# Substitutions in a nanobody designed against an actinomycete thioredoxin

The target is a thioredoxin from Actinomycetes, a member of a family of small proteins that reduce disulfide bonds. The site spans an exposed stretch of β-sheet, its neighbouring loops and the helices near the C-terminus. The binder is a 119-residue nanobody.

Nothing here has been measured: every structure and every effect on binding is a prediction.

Target sequence: MTMTLDNHDETVKDGIVLIDFWAEWCGPCKRFGPVFEKVSAANEDAVFAKVDTEDQQELAAKYGVTSIPTLVIYRDGIPVFGQPGALPESALTDVLGQVRELDMEQTRAQYEEQLKEAGRA

Starting nanobody: QVQLVESGGGLVQAGGSLRLSCAASGYTSILFGMGWYRQAPGKERELVAGIFLVTGITYYADSVKGRFTISRDNAKNTVYLQMNSLKPEDTAVYYCAAKDPVRLLLVYWGQGTQVTVSS

Predicted structure:
Amino acid sequence: MTMTLDNHDETVKDGIVLIDFWAEWCGPCKRFGPVFEKVSAANEDAVFAKVDTEDQQELAAKYGVTSIPTLVIYRDGIPVFGQPGALPESALTDVLGQVRELDMEQTRAQYEEQLKEAGRA
Amino acid sequence: QVQLVESGGGLVQAGGSLRLSCAASGYTSILFGMGWYRQAPGKERELVAGIFLVTGITYYADSVKGRFTISRDNAKNTVYLQMNSLKPEDTAVYYCAAKDPVRLLLVYWGQGTQVTVSS
């Protein structure tokens, strides 16, 4: 799917969501695209979204994107992975396996603690 | 201001081991992720390993997979890189990197620590 500033928050709210930050001028992005699509076909329970960084500059800035391609993964509204660079299919599949094995009760507790600490000295 | 302090670099014979440490300070929340990059003379800086601090998810470059292990101690705000079976081609300056907990892909860098592997 195409992700924009307008649909981002509703999209990442539930389930597993993978976000590929890309641009038409980006050679490595064009090599990663087929890998992303192939893994998408094998993981239909997850949302595979693409952000065109030329079209969605404000959304890219929200993440602090400084290079492309970049992959971000959410689970249940929590960012759980984020890495610049194309991943081989085996690495992307391995990371997805780790995401599926997460204890989300524990992960959410840790994430909420992180948010509280951001608000304190 | 996030500060990253690396330690554990040095000279080691091929086949040997080193353990790098990176301690993070100067922030009020747990970082999104931390990891290690390296740069050999005349080469581009490359990812070695990364870990996400809330989840424990890890990622490795193919060249080090099976030989290097990244781990974390969130209580000490520290990550470790255990480097085993070192080869001369692992010789590089190793940089600690950390990702901001809000702008998730904003990266802070350490000063680097030299690792030299002799034959």

Residues are numbered sequentially along each chain, not by an antibody scheme. Each round alters the parent, meaning the best design so far, and is compared with it.

## Round 1: Phe52→Ile/Pro101→Leu/Val102→Glu

Phe52, in the binder's CDR2, rests on the target's Phe81 and Gly82. In CDR3, Pro101 only grazes target Gln114, and Val102 target Lys62. The triple mutant should bind more avidly than the starting design, and it becomes the parent.

Ile52 stays on Phe81, Leu101 lies against target Gln114 and Leu115, and Glu102 forms a salt bridge with target Arg120. CDR3 probably gains a hold on the C-terminal helix, although no single substitution can take the credit.

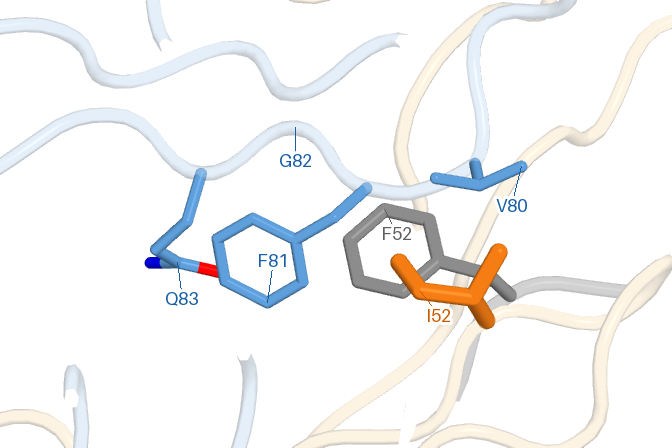
Phe52→Ile beside target Val80 to Gln83, with the old side chain gray, the new one orange and target residues blue. Here and below, any dashes link polar atoms that lie close in one sampled model; only those that persist from model to model count as bonds in the text.

## Round 2: Tyr59→Gln

Tyr59, in CDR2, touches target Phe81, Gln83 and Val95 and hydrogen-bonds to Gln83. The predicted verdict is neutral, so the parent stays.

Gln59 contacts target Phe81 and Leu87, while binder Ile57 picks up target Val80 and Phe81. These gains may offset the loss of the ring.

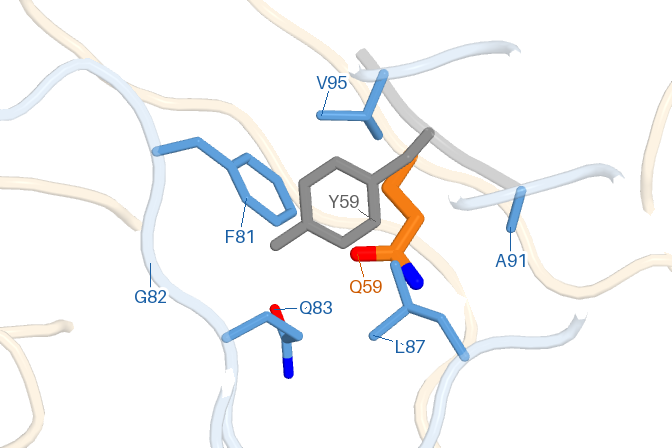
Tyr59→Gln with target Phe81, Gln83, Leu87 and Val95.

## Round 3: Phe32→Met/Thr58→Tyr/Val107→Met

Phe32, in CDR1, covers target Pro79, Val80 and Phe81. The backbone of Thr58, in CDR2, bonds to target Gln98, and Val107, in CDR3, brushes target Pro84. Incorporating these substitutions is expected to reduce affinity sharply, and they are dropped.

Met32 keeps the same partners, Tyr58 adds packing on Gln98, and Met107 reaches Pro84. However, the backbones of binder Ser29 and Leu31 lose their hydrogen bonds to target Gln114, so a displaced CDR1 may outweigh the additions.

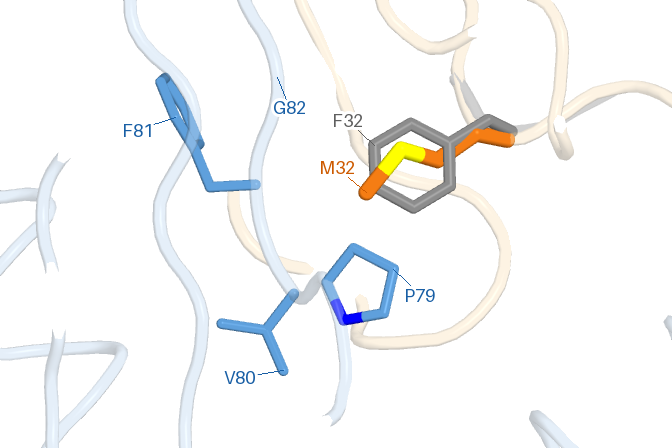
Phe32→Met with target Pro79 to Gly82.

## Round 4: Ile52→Tyr/Leu101→Met/Arg103→Asn

Ile52 touches target Phe81, Leu101 touches target Gln114 and Leu115, and Arg103, in CDR3, lies on target Gly64. Predicted binding moves steeply downward, and the parent is kept.

Tyr52 adds a hydrogen bond to the backbone of target Gly82, but Met101 shifts to target Tyr111 and Asn103 hardly reaches the target. A looser CDR3 is a plausible cause, though the three effects cannot be separated.

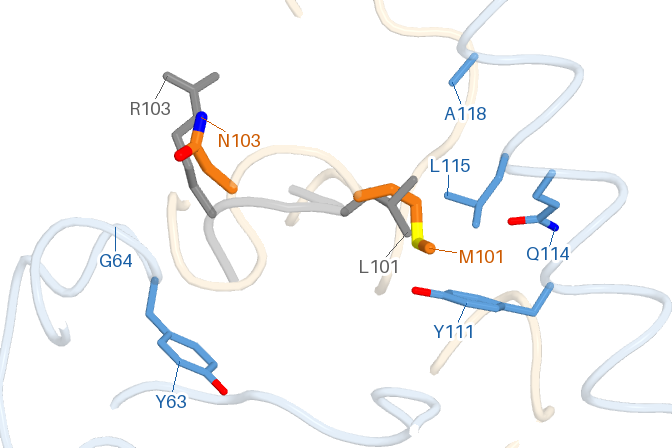
Leu101→Met and Arg103→Asn with target Tyr63, Gly64, Tyr111, Gln114 and Leu115.

## Round 5: Leu31→Ala/Val54→Asp/Thr58→Glu

The backbones of Leu31 and Thr58 bond to target Gln114 and Gln98, respectively, while Val54, in CDR2, sits against target Gln110 and Tyr111. For this variant, the computed strength of binding shrinks greatly, and it is set aside.

Glu58 keeps its backbone bond, but Ala31 has no lasting contact, and Asp54 leaves its old partners to bond to Gln114. Binder Ser29 loses its own bond to Gln114. The aspartate may compete with CDR1 for that glutamine.

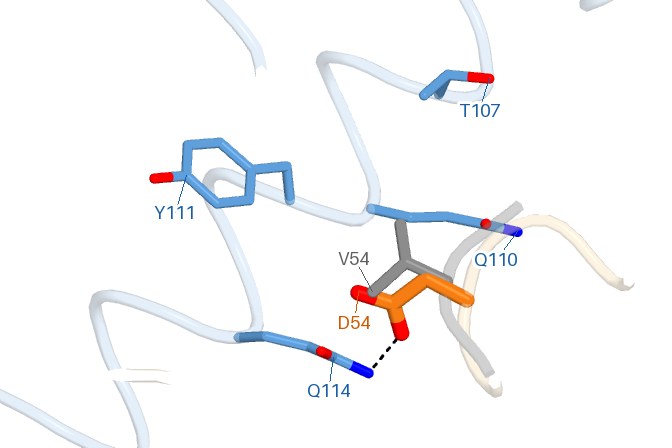
Val54→Asp with target Gln110, Tyr111 and Gln114.

## Round 6: Ile30→Leu/Leu31→Gly/Ile52→Thr

Ile30, in CDR1, touches target Arg120, Leu31 bonds to target Gln114, and Ile52 meets target Phe81. In silico, these substitutions lower affinity greatly, so the parent stands.

Leu30 lies on Gln114 and Thr52 still meets Phe81, but Gly31 makes no steady contact, and binder Ser29 lets go of target Gln114 and Glu117. Glycine may leave CDR1 too flexible, and threonine offers Phe81 less nonpolar surface; either could contribute.

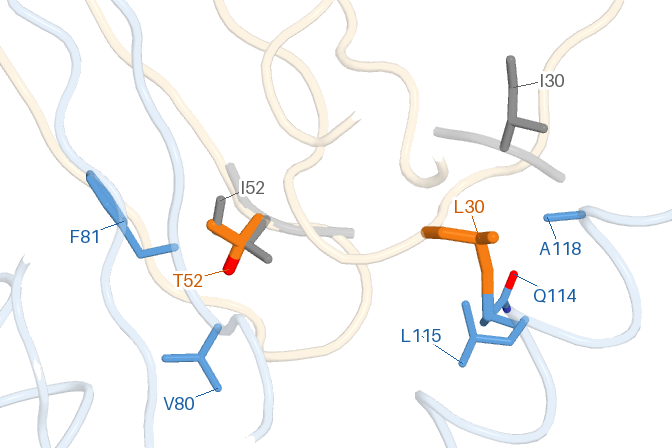
Ile30→Leu and Ile52→Thr with target Phe81, Gln114 and Leu115, the old binder overlaid on the new pose.

## Round 7: Phe32→Leu

Phe32 spans the target strand from Pro79 to Phe81. The mutant should bind less avidly than the parent and is not kept.

Leu32 only skims the strand, and binder Ser29 loses target Gln114, Glu117 and Ala118. Hydrophobicity alone seems insufficient here: the broad, flat ring probably both covers the strand and helps position CDR1.

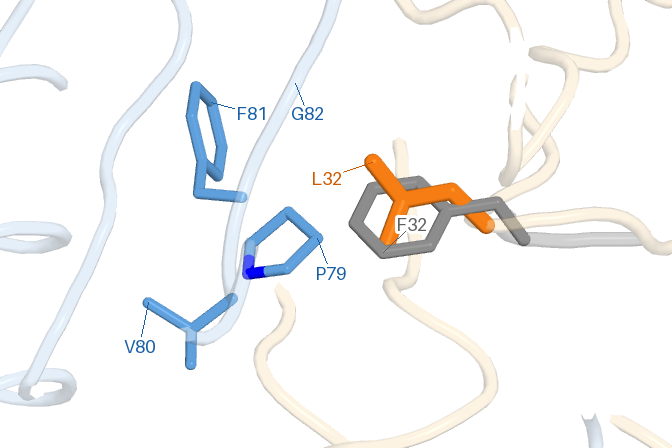
Phe32→Leu with target Pro79 to Gly82.

## Round 8: Ser29→Asn

Ser29, in CDR1, bonds through its backbone to target Gln114 and touches Glu117 and Ala118. The prediction comes out about even, and serine stays.

Asn29 makes the same contacts. Because the hydrogen bond uses the main chain, another small polar residue can presumably supply it equally well.

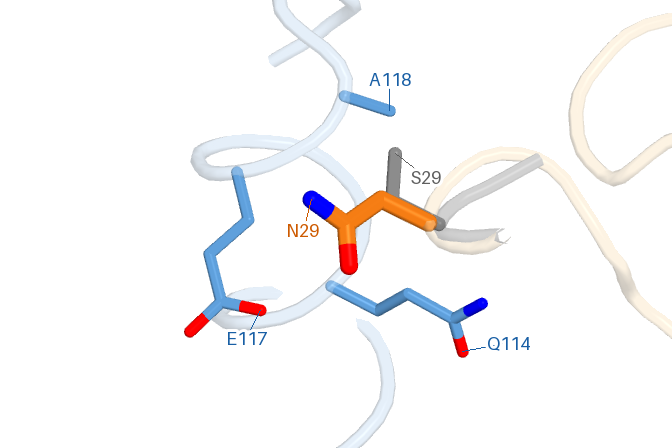
Ser29→Asn with target Gln114, Glu117 and Ala118.

## Round 9: Ile52→Leu

Ile52 leans on target Phe81. Incorporating leucine is predicted to reduce affinity, so isoleucine remains.

Leu52 also touches Phe81, and the only contact lost is between binder Ser29 and target Ala118. The contacts do not really explain the result, though isoleucine's β-branched shape may fit better.

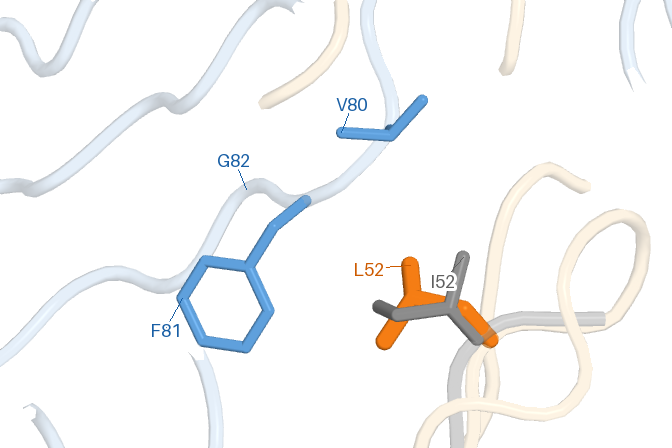
Ile52→Leu with target Val80, Phe81 and Gly82.

## Round 10: Leu105→Gly

Leu105, in CDR3, lies among target Gly64, Val65, Thr70 and Pro84. The predicted direction of binding is upward, and this variant becomes the parent.

Gly105 forms a main-chain hydrogen bond with target Tyr63. Target Pro84 now meets binder Lys99 and framework Tyr37, which also bonds to its backbone. Removing the side chain probably lets the surfaces settle closer, repaying the lost packing.

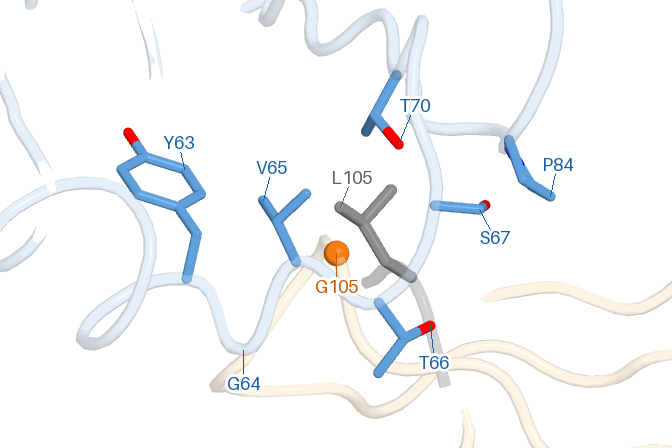
Leu105→Gly with target Tyr63 to Ser67, Thr70 and Pro84.

## Round 11: Leu101→Asp

In the current parent, Leu101 nestles against Tyr111, Gln114 and Leu115 of the target's C-terminal helix. With aspartate, the modelled strength of binding shrinks, and leucine is retained.

Asp101 trades that packing for a salt bridge and a backbone hydrogen bond to target Arg120. Binder Ser29 and Leu31 also lose their bonds to Gln114. An ion pair near solvent apparently cannot make up for these losses.

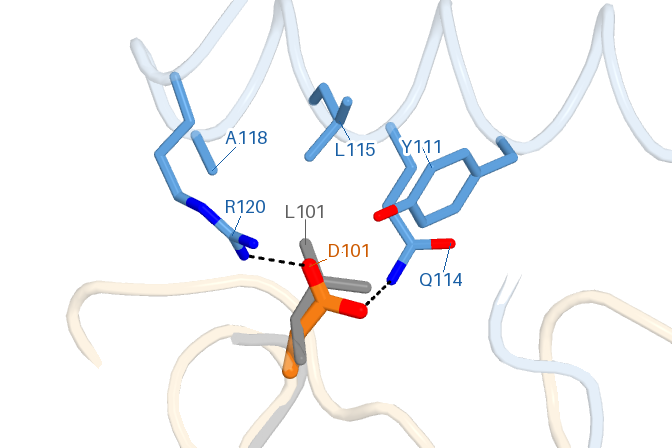
Leu101→Asp with target Tyr111, Gln114, Leu115 and Arg120.

## Round 12: Leu101→Tyr

Leu101 again starts against target Tyr111, Gln114 and Leu115. In silico, tyrosine lowers affinity, and the parent is unchanged.

Tyr101 keeps those partners and adds a hydrogen bond to the Tyr111 backbone, yet binder Ser29 and Leu31 lose their bonds to Gln114. The larger ring may hold the helix away from CDR1.

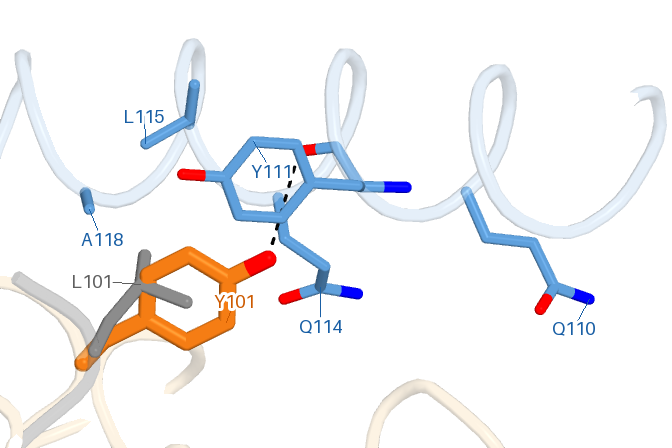
Leu101→Tyr with target Tyr111, Gln114 and Leu115.

## Round 13: Leu101→Gly

This substitution removes the side chain that lies on target Tyr111, Gln114 and Leu115. The mutant should bind less avidly than the parent and is discarded.

Gly101 has no stable contact, and the same CDR1 bonds to Gln114 disappear. Taken together, the variants at 101 suggest that a medium-sized, branched aliphatic group fits the helix while leaving Gln114 within reach of CDR1.

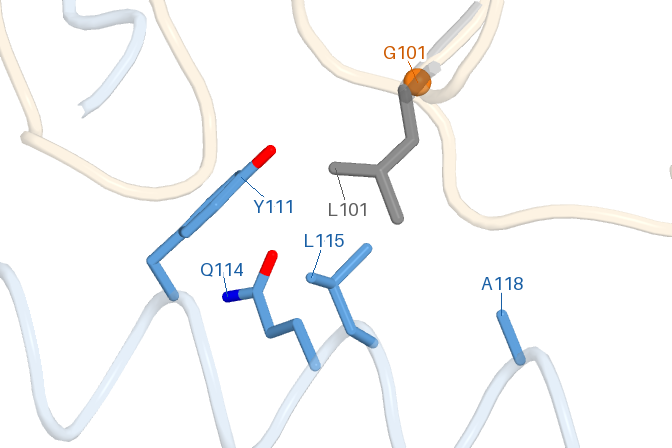
Leu101→Gly with target Tyr111, Gln114 and Leu115.

## Round 14: Lys99→Ile

Lys99, near the start of CDR3, lies along target Gly82, Gln83 and Pro84. The predicted verdict is a gain, and the variant becomes the parent.

Ile99 packs against Gln83 and Pro84, and the backbone of binder Gly105 gains a hydrogen bond to target Thr66. The lysine had no salt bridge to the target, so isoleucine probably covers this uncharged patch without the cost of burying a charge.

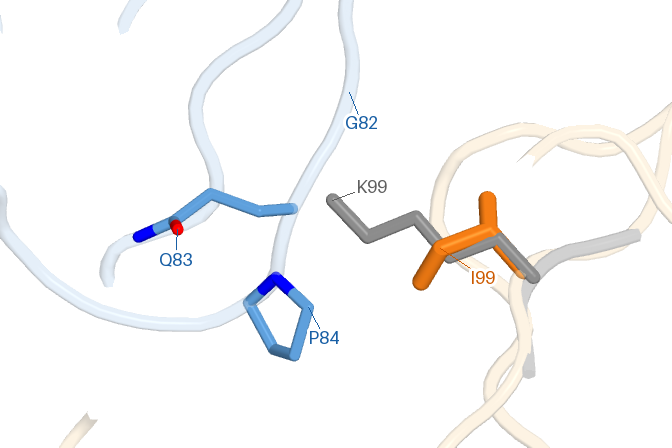
Lys99→Ile with target Gly82, Gln83 and Pro84.

## Round 15: Ile30→Ser/Gly105→Gln/Leu106→Ser

Ile30 now only brushes target Gln114 and Ala118. In CDR3, Gly105 pairs its main chain with target Tyr63 and Thr66, and Leu106 with Tyr63 and Gly64. Incorporating these substitutions is expected to reduce affinity severely, and none is carried forward.

Ser30 remains peripheral. Gln105 touches target Val65 and bonds to Thr70, but Ser106 scarcely meets Gly64, and binder residues 104 to 106 all lose their main-chain pairing. That loss is the likeliest cause, and it fits the idea that a side chain at 105 gets in the way.

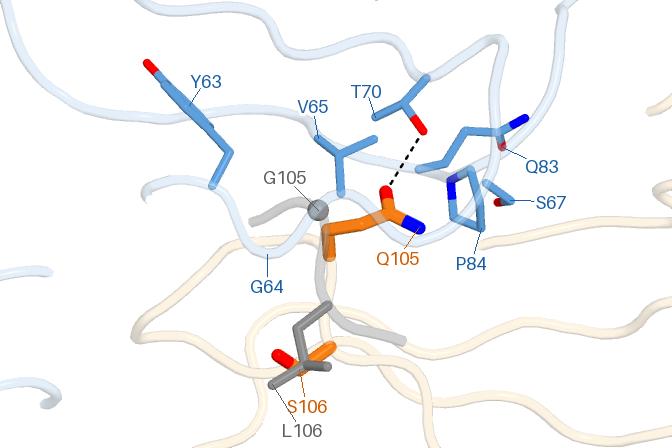
Gly105→Gln and Leu106→Ser with target Tyr63, Gly64, Val65 and Thr70.

## Round 16: Leu31→Arg

In this parent, Leu31 makes only glancing contact with target Gln114. With arginine, predicted binding heads downward, so leucine stays.

Arg31 packs on Gln114, but binder Ser29 loses its bond to that residue and its contact with target Glu117. Ser29 also lost them in the variants carrying alanine or glycine at 31, which suggests that leucine helps to shape CDR1.

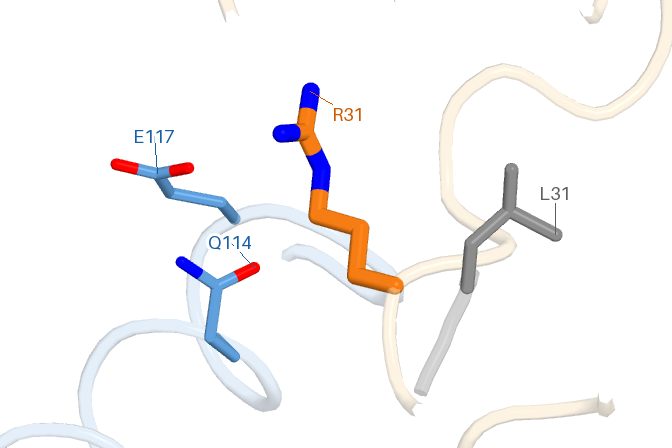
Leu31→Arg with target Gln114 and Glu117.

## Round 17: Phe32→Ile

Phe32 still covers target Pro79, Val80 and Phe81. For the isoleucine variant, the computed strength of binding falls, and the parent is kept.

Ile32 reaches only Pro79. In CDR2, Val54 loses target Tyr111, and Thr55 its bond to the backbone of target Val80. A new salt bridge from binder Asp100 to target Arg120 does not appear to compensate for the poorer cover of the strand.

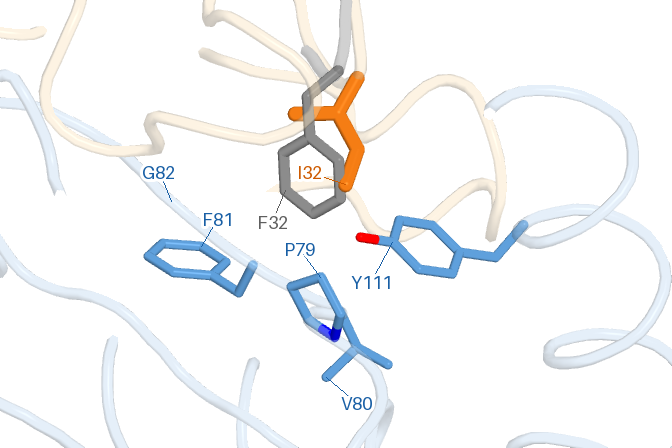
Phe32→Ile with target Pro79 to Gly82 and Tyr111.

## Round 18: Tyr59→Arg/Arg103→Lys/Leu106→Ile

Tyr59 touches target Phe81, Gln83 and Val95. Arg103 lies on target Tyr63 and Gly64, and Leu106 pairs with their main chain. In silico, the combination lowers affinity substantially and is dropped.

Arg59 keeps Phe81 and Val95 and bonds to Gln83, and Lys103 keeps its partners. Ile106 still touches Gly64 but loses the main-chain bonds. Branching close to the backbone at 106, or a charge beside nonpolar residues at 59, could be responsible.

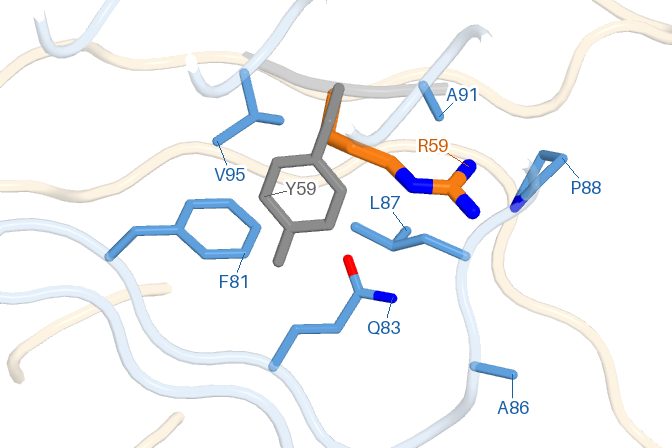
Tyr59→Arg with target Phe81, Gln83, Leu87 and Val95.

## Round 19: Phe32→Val

The ring of Phe32 rests on target Pro79, Val80 and Phe81. The valine mutant should bind far less avidly than the parent and is not adopted.

Val32 makes no lasting contact, binder Ser29 loses target Gln114 and Glu117, and binder Tyr37 no longer packs on target Pro84. Valine, smaller than leucine or isoleucine, seems too short to reach the strand.

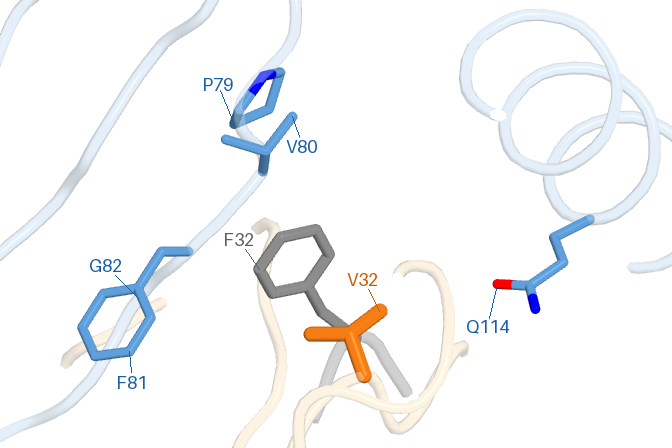
Phe32→Val with target Pro79 to Gly82 and Gln114.

## The final design

The best design is the one from round 14, carrying Phe52→Ile/Lys99→Ile/Pro101→Leu/Val102→Glu/Leu105→Gly. It is predicted to bind far better than the starting nanobody, and its interface is modelled with confidence.

Final nanobody: QVQLVESGGGLVQAGGSLRLSCAASGYTSILFGMGWYRQAPGKERELVAGIILVTGITYYADSVKGRFTISRDNAKNTVYLQMNSLKPEDTAVYYCAAIDLERLGLVYWGQGTQVTVSS

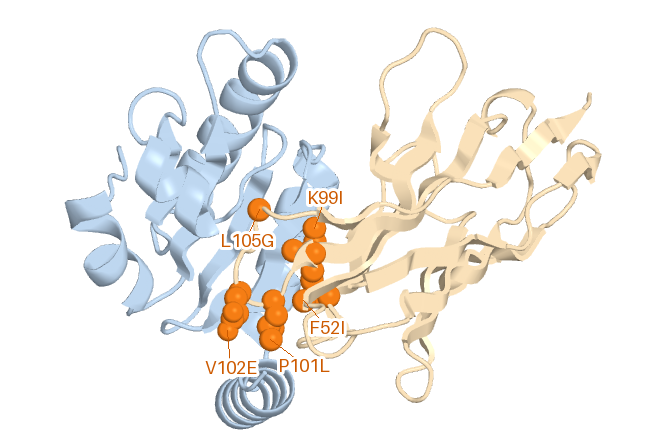
The whole final complex, with the target pale blue, the binder pale orange and side chains that differ from the start as orange spheres.

## What this target wants from a binder

Along the target's Pro79 to Pro84 stretch, the predictions favor nonpolar side chains of particular shapes: phenylalanine at binder position 32, isoleucine over leucine at 52, and isoleucine over lysine at 99. At the target's Tyr63 to Thr66 segment, they favor close main-chain pairing with binder residues 104 to 106, with glycine at 105 and leucine retained at 106.

On the target's C-terminal helix, they favor leucine at binder position 101 and a CDR1 that keeps Leu31 and the backbone bond from position 29 to target Gln114. There is some freedom, since asparagine at 29 and glutamine at 59 are each predicted to be neutral.

The predictions disfavor smaller aliphatic residues at 32, bulk at 105, arginine at 31, and aspartate, tyrosine or glycine at 101. A new salt bridge or side-chain hydrogen bond is generally not expected to help if it costs this packing or these backbone bonds.